User: The target is a DRBM domain-containing protein from Omphalotaceae: MNPILPSPLISTISLSMDEFVHALNNLAQSRHLTVYYSDTHTGTQHAGVWLSIVYINGVEHGRGTGTSRKDAHAAAAKEALRVLELV

The starting antibody Fv, numbered sequentially along each chain: VH: QVQLKQSGPGLVQPSQSLSITCTVSGFSLTDSAFHWVRQSPGKGLEWLGVINYKGRTSYNTPFTSRLSINKDNSKSQVFFKMNSLQSNDTAIYYCARQNSPTLLYIDYWGQGTLVTVSA VL: DILLTQSPVILSVSPGERVSFSCRASQSVYQKLHWYQQRTNGSPRLLIKYATQSVDGIPSRFSGSGSGTDFTLSINSVESEDIADYYCQQSSSLPWTFGAGTKLELK

This is the structural model for those sequences.
Amino acid sequence: MNPILPSPLISTISLSMDEFVHALNNLAQSRHLTVYYSDTHTGTQHAGVWLSIVYINGVEHGRGTGTSRKDAHAAAAKEALRVLELV
Amino acid sequence: QVQLKQSGPGLVQPSQSLSITCTVSGFSLTDSAFHWVRQSPGKGLEWLGVINYKGRTSYNTPFTSRLSINKDNSKSQVFFKMNSLQSNDTAIYYCARQNSPTLLYIDYWGQGTLVTVSA
Amino acid sequence: DILLTQSPVILSVSPGERVSFSCRASQSVYQKLHWYQQRTNGSPRLLIKYATQSVDGIPSRFSGSGSGTDFTLSINSVESEDIADYYCQQSSSLPWTFGAGTKLELK
């Protein structure tokens, strides 16, 4: 018997990298916001870094880096989610 | 035309409470957040807290134990209450509008309320 | 907390001159840096949002530049009505913070 259900706190539940992009898209759709990413790659193809900047209604809301474009997107989306919940 | 009108100035005795009402007009409160900022000679412009469009509040850490922000959408009013005032709380207190959850800036300020805490 | 350092403390210029106000952040605020004007006995007024974006009703002589940690507000030809204090403010993280301001005065 499980007498206490855990609280769904963001600080105690870790989203996977794929889930951040999905969560941002869902939030933006529910609020009728436009989301787009600007992706750039620097360095060599095998040792470089991706930078992604996510814009919501034309305003930067997050950026992130990663060794893949997908990871950079997820990092940018994670920051955008934090900013959208900041207030 | 957007207006944020604050209740008038106050003289407060030490340890007493401060209450300010910000009455808003010219827009709907449904998508707006309301920030409170004070301005004093000692600390300049200092952010105190916010109530967002859903009624969630966030307070600056030094004020969490003594600050309360509330609103009444039906009256178009935002309420500021701060307890246990001391002389260094003497300042001009502002309510300030953030028009959208996604627009992280203040576009309109109230006229300010001068609050003097006697020595 | 993110510290915003404005310089100089006072700018003293003649009408018609170009003037620039500096704001430096203790860490990157990306583009989440806004500029306000405050005239004597007045409330702050939004001049520039998101570092560079114009605001309806603000004269075109006001412009902003910068990103990250270094930001500039410019008035390309100062007018007497521009006598005021100027503040930068960051909205990248809570608490929101303001610079200490730069006073613009005319010679």

No experiment stands behind the structures or binding outcomes here; all are predictions.

How does the heavy-chain mutant H:A33G bind compared with the starting design?

Expert: It is predicted to bind more tightly and becomes the incumbent. H:Ala33, in CDR-H1, only grazes the target's terminal Val87, and glycine makes no lasting contact. The pose shifts: H:Gln98 meets Val87, H:Pro101 meets target Arg31, and H:Asn52 hydrogen-bonds to the target's Leu86 backbone. H:Val50 leaves Val87, and H:Arg56 loses its hydrogen bonds to the target backbone. Removing the methyl may let the loops settle differently.

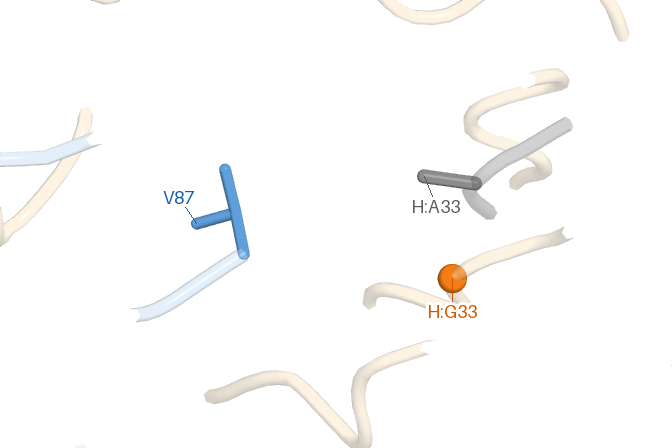
H:A33G near Val87, with the old side chain gray, the new one orange and target residues blue. Dashes in these pictures mark polar contacts in a single prediction; a bond that most other predictions lack is treated as absent in the text.

User: Does H:P101I leave binding intact?

Expert: No, it is predicted to impair binding. Proline and isoleucine at this CDR-H3 position both rest against Arg31, in a target helix. H:Lys54 gains a salt bridge with Glu85, but the neighboring H:Thr102 loses Leu27 and Arg31. Proline's ring may hold the loop in a useful shape.

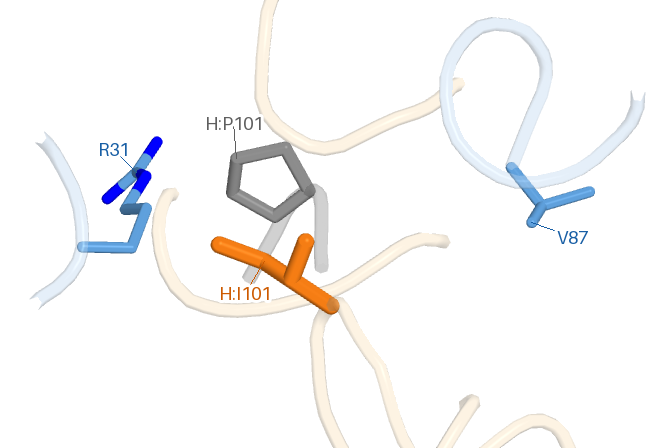
H:P101I with target Arg31 and Val87.

User: Does the light-chain mutant L:S92F gain or lose affinity?

Expert: Neither; predicted affinity is about the same, so the incumbent stays. L:Ser92, in CDR-L3, brushes the helical Arg82 and Val83. Phenylalanine hydrogen-bonds to Arg82 through its own backbone, which needs no aromatic ring. Elsewhere, H:Leu104 gains His61 while L:Tyr30 loses it, so the changes may cancel.

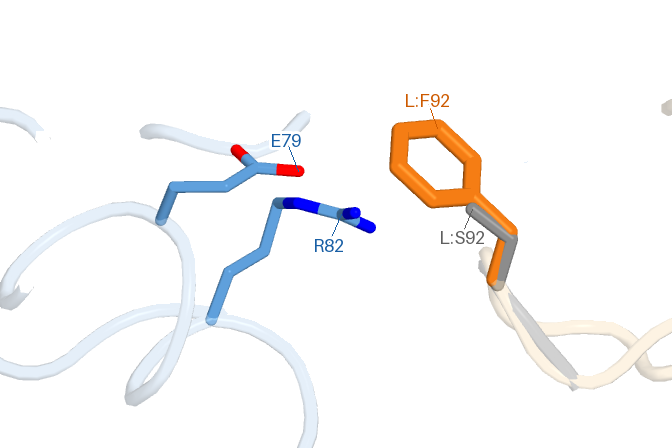
L:S92F with target Glu79 and Arg82, the old binder overlaid on the new pose.

User: What's the effect of L:L94N on binding?

Expert: Negative, and the predicted loss is large. L:Leu94, in CDR-L3, lies against Val83, Leu86 and Val87, a hydrophobic patch at the target's end. With asparagine, no reliable complex emerges, so its contacts are unknown. A polar amide is probably a poor partner for these aliphatic side chains.

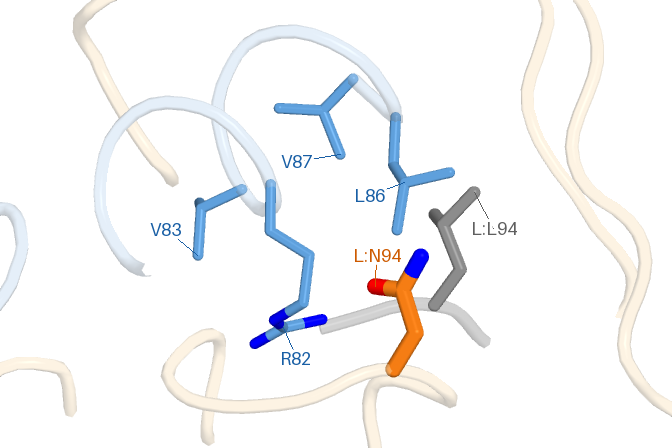
L:L94N with target Arg82, Val83, Leu86 and Val87.

User: Would swapping the incumbent for L:W96R improve our hit?

Expert: No, it is a major predicted setback. L:Trp96, also in CDR-L3, sits against Val87, and the arginine mutant cannot be placed on the target with confidence. Replacing a broad ring with a flexible, charged chain plausibly removes the surface on which that valine rests.

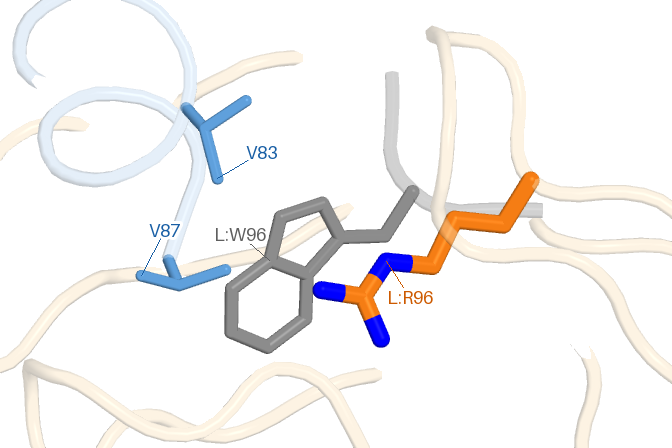
L:W96R with target Val83 and Val87.

User: How does L:K32H bind compared with the incumbent?

Expert: More tightly, by prediction, and it is carried forward. L:Lys32, in CDR-L1, touches His61 on a target strand and hydrogen-bonds to its backbone. Histidine keeps the contact but bonds to the Glu60 backbone instead. A shorter, stiffer side chain may suit this strand better. Elsewhere, H:Val50 regains Val87, while the contacts that H:Asn52, H:Gln98 and H:Pro101 gained with H:A33G fade.

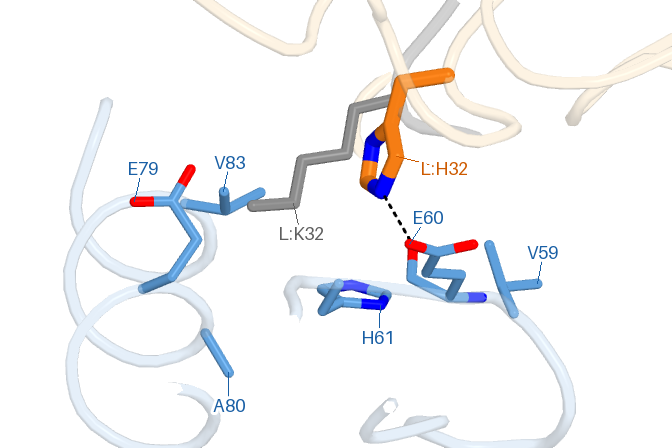
L:K32H with target residues including Glu60, His61 and Val83.

User: Does H:P101F leave binding intact?

Expert: No, predicted binding is severely impaired. H:Pro101 now only skims Arg31 and Leu84, whereas phenylalanine presses against Arg31. That added contact does not explain the drop; losing proline's constraint on the loop might.

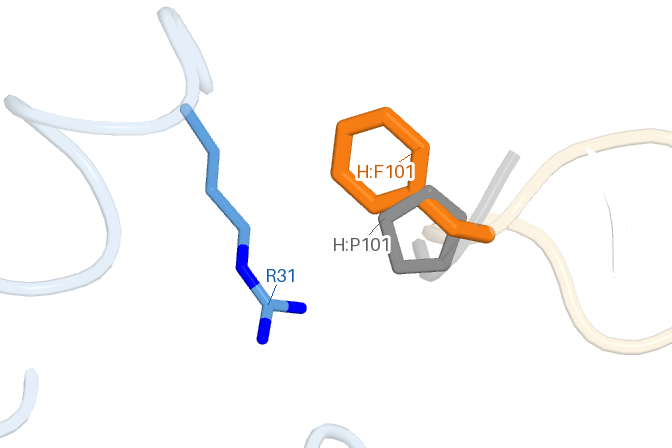
H:P101F with target Arg31.

User: Does L:Y30R gain or lose affinity?

Expert: It loses predicted affinity. L:Tyr30, in CDR-L1, spreads over Glu60, His61 and Gly62 on the strand and the helical Glu79, to which it also hydrogen-bonds. Arginine forms salt bridges with both glutamates, but gives up His61 and Gly62 and approaches the like-charged Arg63. The pose shifts, and L:Gln31 loses its bond to the Glu60 backbone. Charge pairing apparently cannot replace the ring's fit.

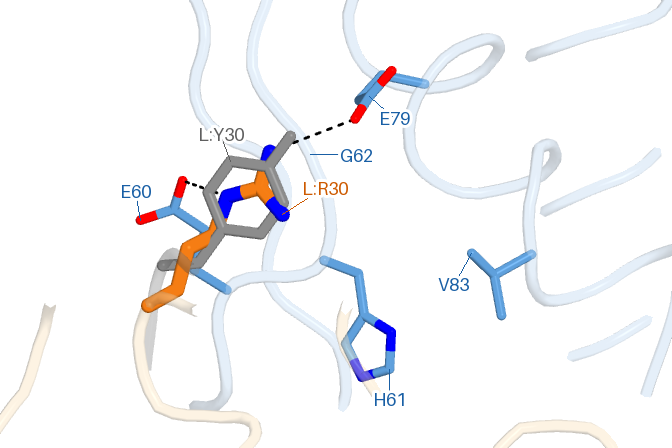
L:Y30R with target Glu60, His61, Gly62, Glu79 and Val83.

User: What does L:Y50L do to binding?

Expert: Its predicted effect is neutral, and the incumbent stays. At this CDR-L2 position, tyrosine and leucine both contact Val59 on the target strand, suggesting that a nonpolar surface suffices. The pose moves, adding contacts to Glu85, Leu86 and Arg31 while dropping others to Val87, Leu33 and Val83.

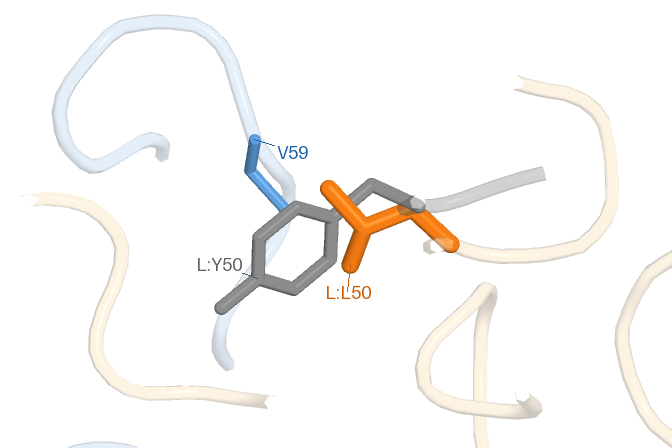
L:Y50L with target Val59.

User: Would H:P101I improve our hit now that L:K32H is present?

Expert: No, it is predicted to be a large setback. Isoleucine leans on Arg31, which proline only grazes, and H:Leu104 moves from Val83 to Val87. Both replacements tried at H:101 reach Arg31 yet fare worse, which points to loop shape mattering more than that contact.

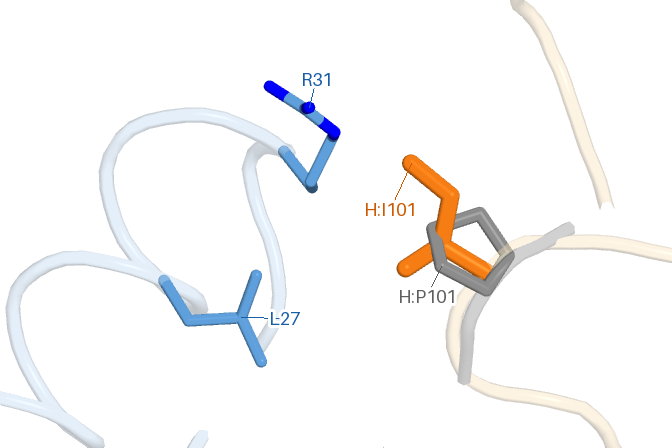
H:P101I with target Leu27 and Arg31, the old binder overlaid on the new pose.

User: How does H:N52Y bind compared with the incumbent?

Expert: It is expected to bind more weakly. H:Asn52, in CDR-H2, sits against Val87, but tyrosine contacts Glu85 instead and the pose shifts. H:Asp31 gains a salt bridge with target Arg31, yet H:Val50 loses Val87 and L:Leu94 loses both Leu86 and Val87. The bulky ring seems to dislodge the target's tail.

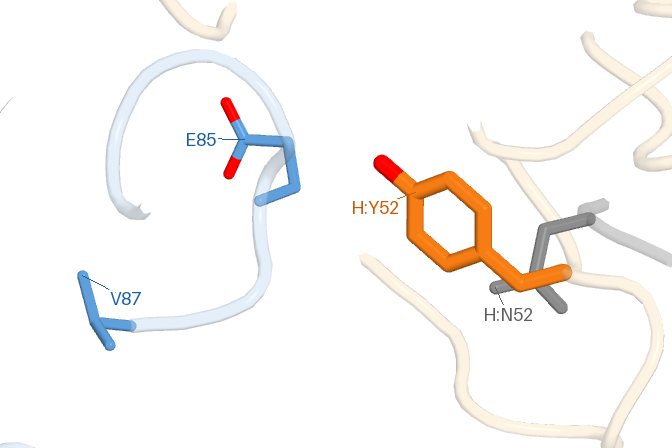
H:N52Y with target Glu85 and Val87.

User: Does H:L104F leave binding intact?

Expert: No, it weakens modelled binding. H:Leu104, in CDR-H3, contacts Val83, whereas phenylalanine reaches Leu84 and Val87 instead. Both side chains are hydrophobic, so leucine's advantage probably lies in its size and shape against Val83.

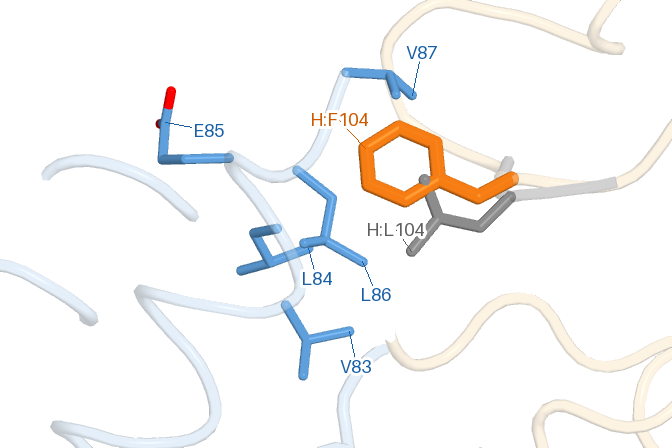
H:L104F with target Val83, Leu84, Glu85, Leu86 and Val87.

User: Does L:L94I gain or lose affinity?

Expert: It loses a great deal of predicted affinity. Leucine touches Leu86 and Val87; isoleucine keeps only Val87. Despite a few new contacts elsewhere, L:Tyr30 also loses His61, Gly62 and its hydrogen bond to Glu79. Taken with the asparagine result, this suggests that the site needs leucine's shape as well as its hydrophobicity.

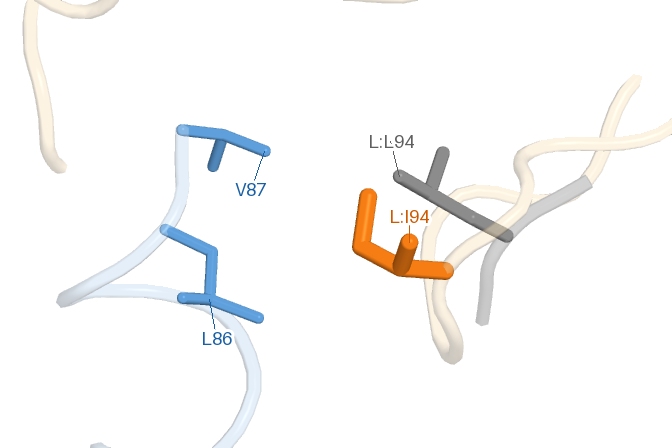
L:L94I with target Leu86 and Val87.

User: What's the effect of H:S100V?

Expert: Positive, in the predictions, making this mutant the incumbent. Neither serine nor valine at this CDR-H3 position holds a contact with the target, but nearby H:Thr102 gains Leu84. The benefit is presumably indirect, perhaps because the branched valine steadies the loop.

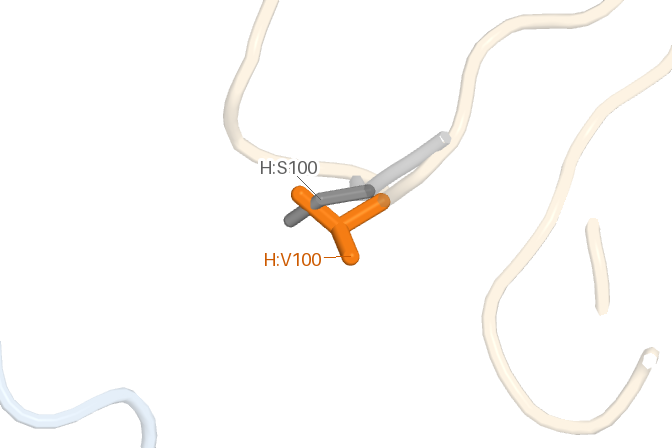
H:S100V, with no target residue near enough to draw.

User: Would adding L:S92F to this incumbent improve our hit?

Expert: No, here it is a large predicted setback. L:Ser92 already makes the backbone hydrogen bond to Arg82. Phenylalanine keeps it and adds Val83, but L:Tyr30 slides toward Arg63, losing His61, Gly62 and its bond to Glu79. The ring was tolerated earlier, so its cost appears to depend on the surrounding mutations.

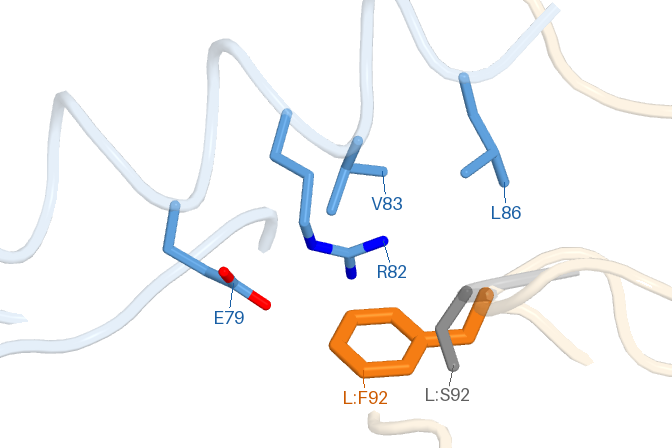
L:S92F with target Glu79, Arg82, Val83 and Leu86.

User: How does L:Y30R bind compared with this incumbent?

Expert: Again, it is predicted to bind more weakly. Arginine trades tyrosine's contacts with His61 and Gly62 for salt bridges to Glu60 and Glu79, and L:Gln31 loses Val59. No clash of charges with Arg63 appears this time, so the lost ring packing is the likelier common cause.

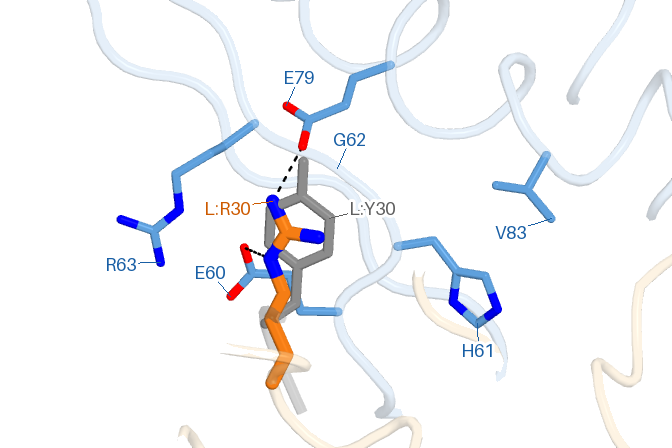
L:Y30R with target residues including Glu60, His61, Gly62 and Glu79.

User: Which design is best overall?

Expert: The H:A33G/H:S100V/L:K32H mutant, which has a confidently modelled interface and is predicted to bind far better than the starting design.

Its sequence is: VH: QVQLKQSGPGLVQPSQSLSITCTVSGFSLTDSGFHWVRQSPGKGLEWLGVINYKGRTSYNTPFTSRLSINKDNSKSQVFFKMNSLQSNDTAIYYCARQNVPTLLYIDYWGQGTLVTVSA VL: DILLTQSPVILSVSPGERVSFSCRASQSVYQHLHWYQQRTNGSPRLLIKYATQSVDGIPSRFSGSGSGTDFTLSINSVESEDIADYYCQQSSSLPWTFGAGTKLELK

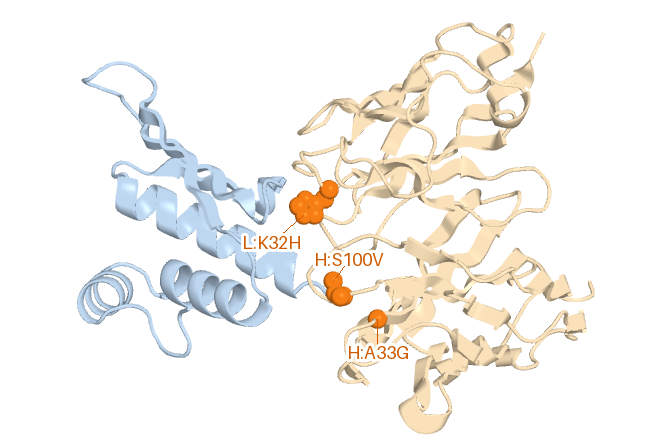
The final complex, with the target pale blue, the binder pale orange and the mutated side chains as orange spheres.

User: What does this target want from a binder?

Expert: The predictions favor a close hydrophobic fit around the target's last helix and tail: leucine at H:104 against Val83, leucine at L:94 against Leu86 and Val87, tryptophan at L:96, and the compact H:Val50 and H:Asn52 beside Val87.

Along the Val59–Gly62 strand, they favor tyrosine at L:30, bridging to Glu79, with L:Gln31 and L:His32 bonding to the Glu60 backbone. Tyrosine or leucine serves at L:50, and a small serine at L:92 bonds to Arg82 through its backbone.

Target Arg31 is met by H:Asp31, H:Tyr53, H:Pro101 and H:Thr102, the last also covering Leu33 and Leu84. Glycine at H:33 and valine at H:100 seem to help indirectly.

The predictions argue against replacing H:Pro101, putting polar or charged residues at L:94 or L:96, swapping L:Leu94 for isoleucine, adding aromatic bulk at H:52, H:104 or L:92, and trading the L:Tyr30 ring for salt bridges.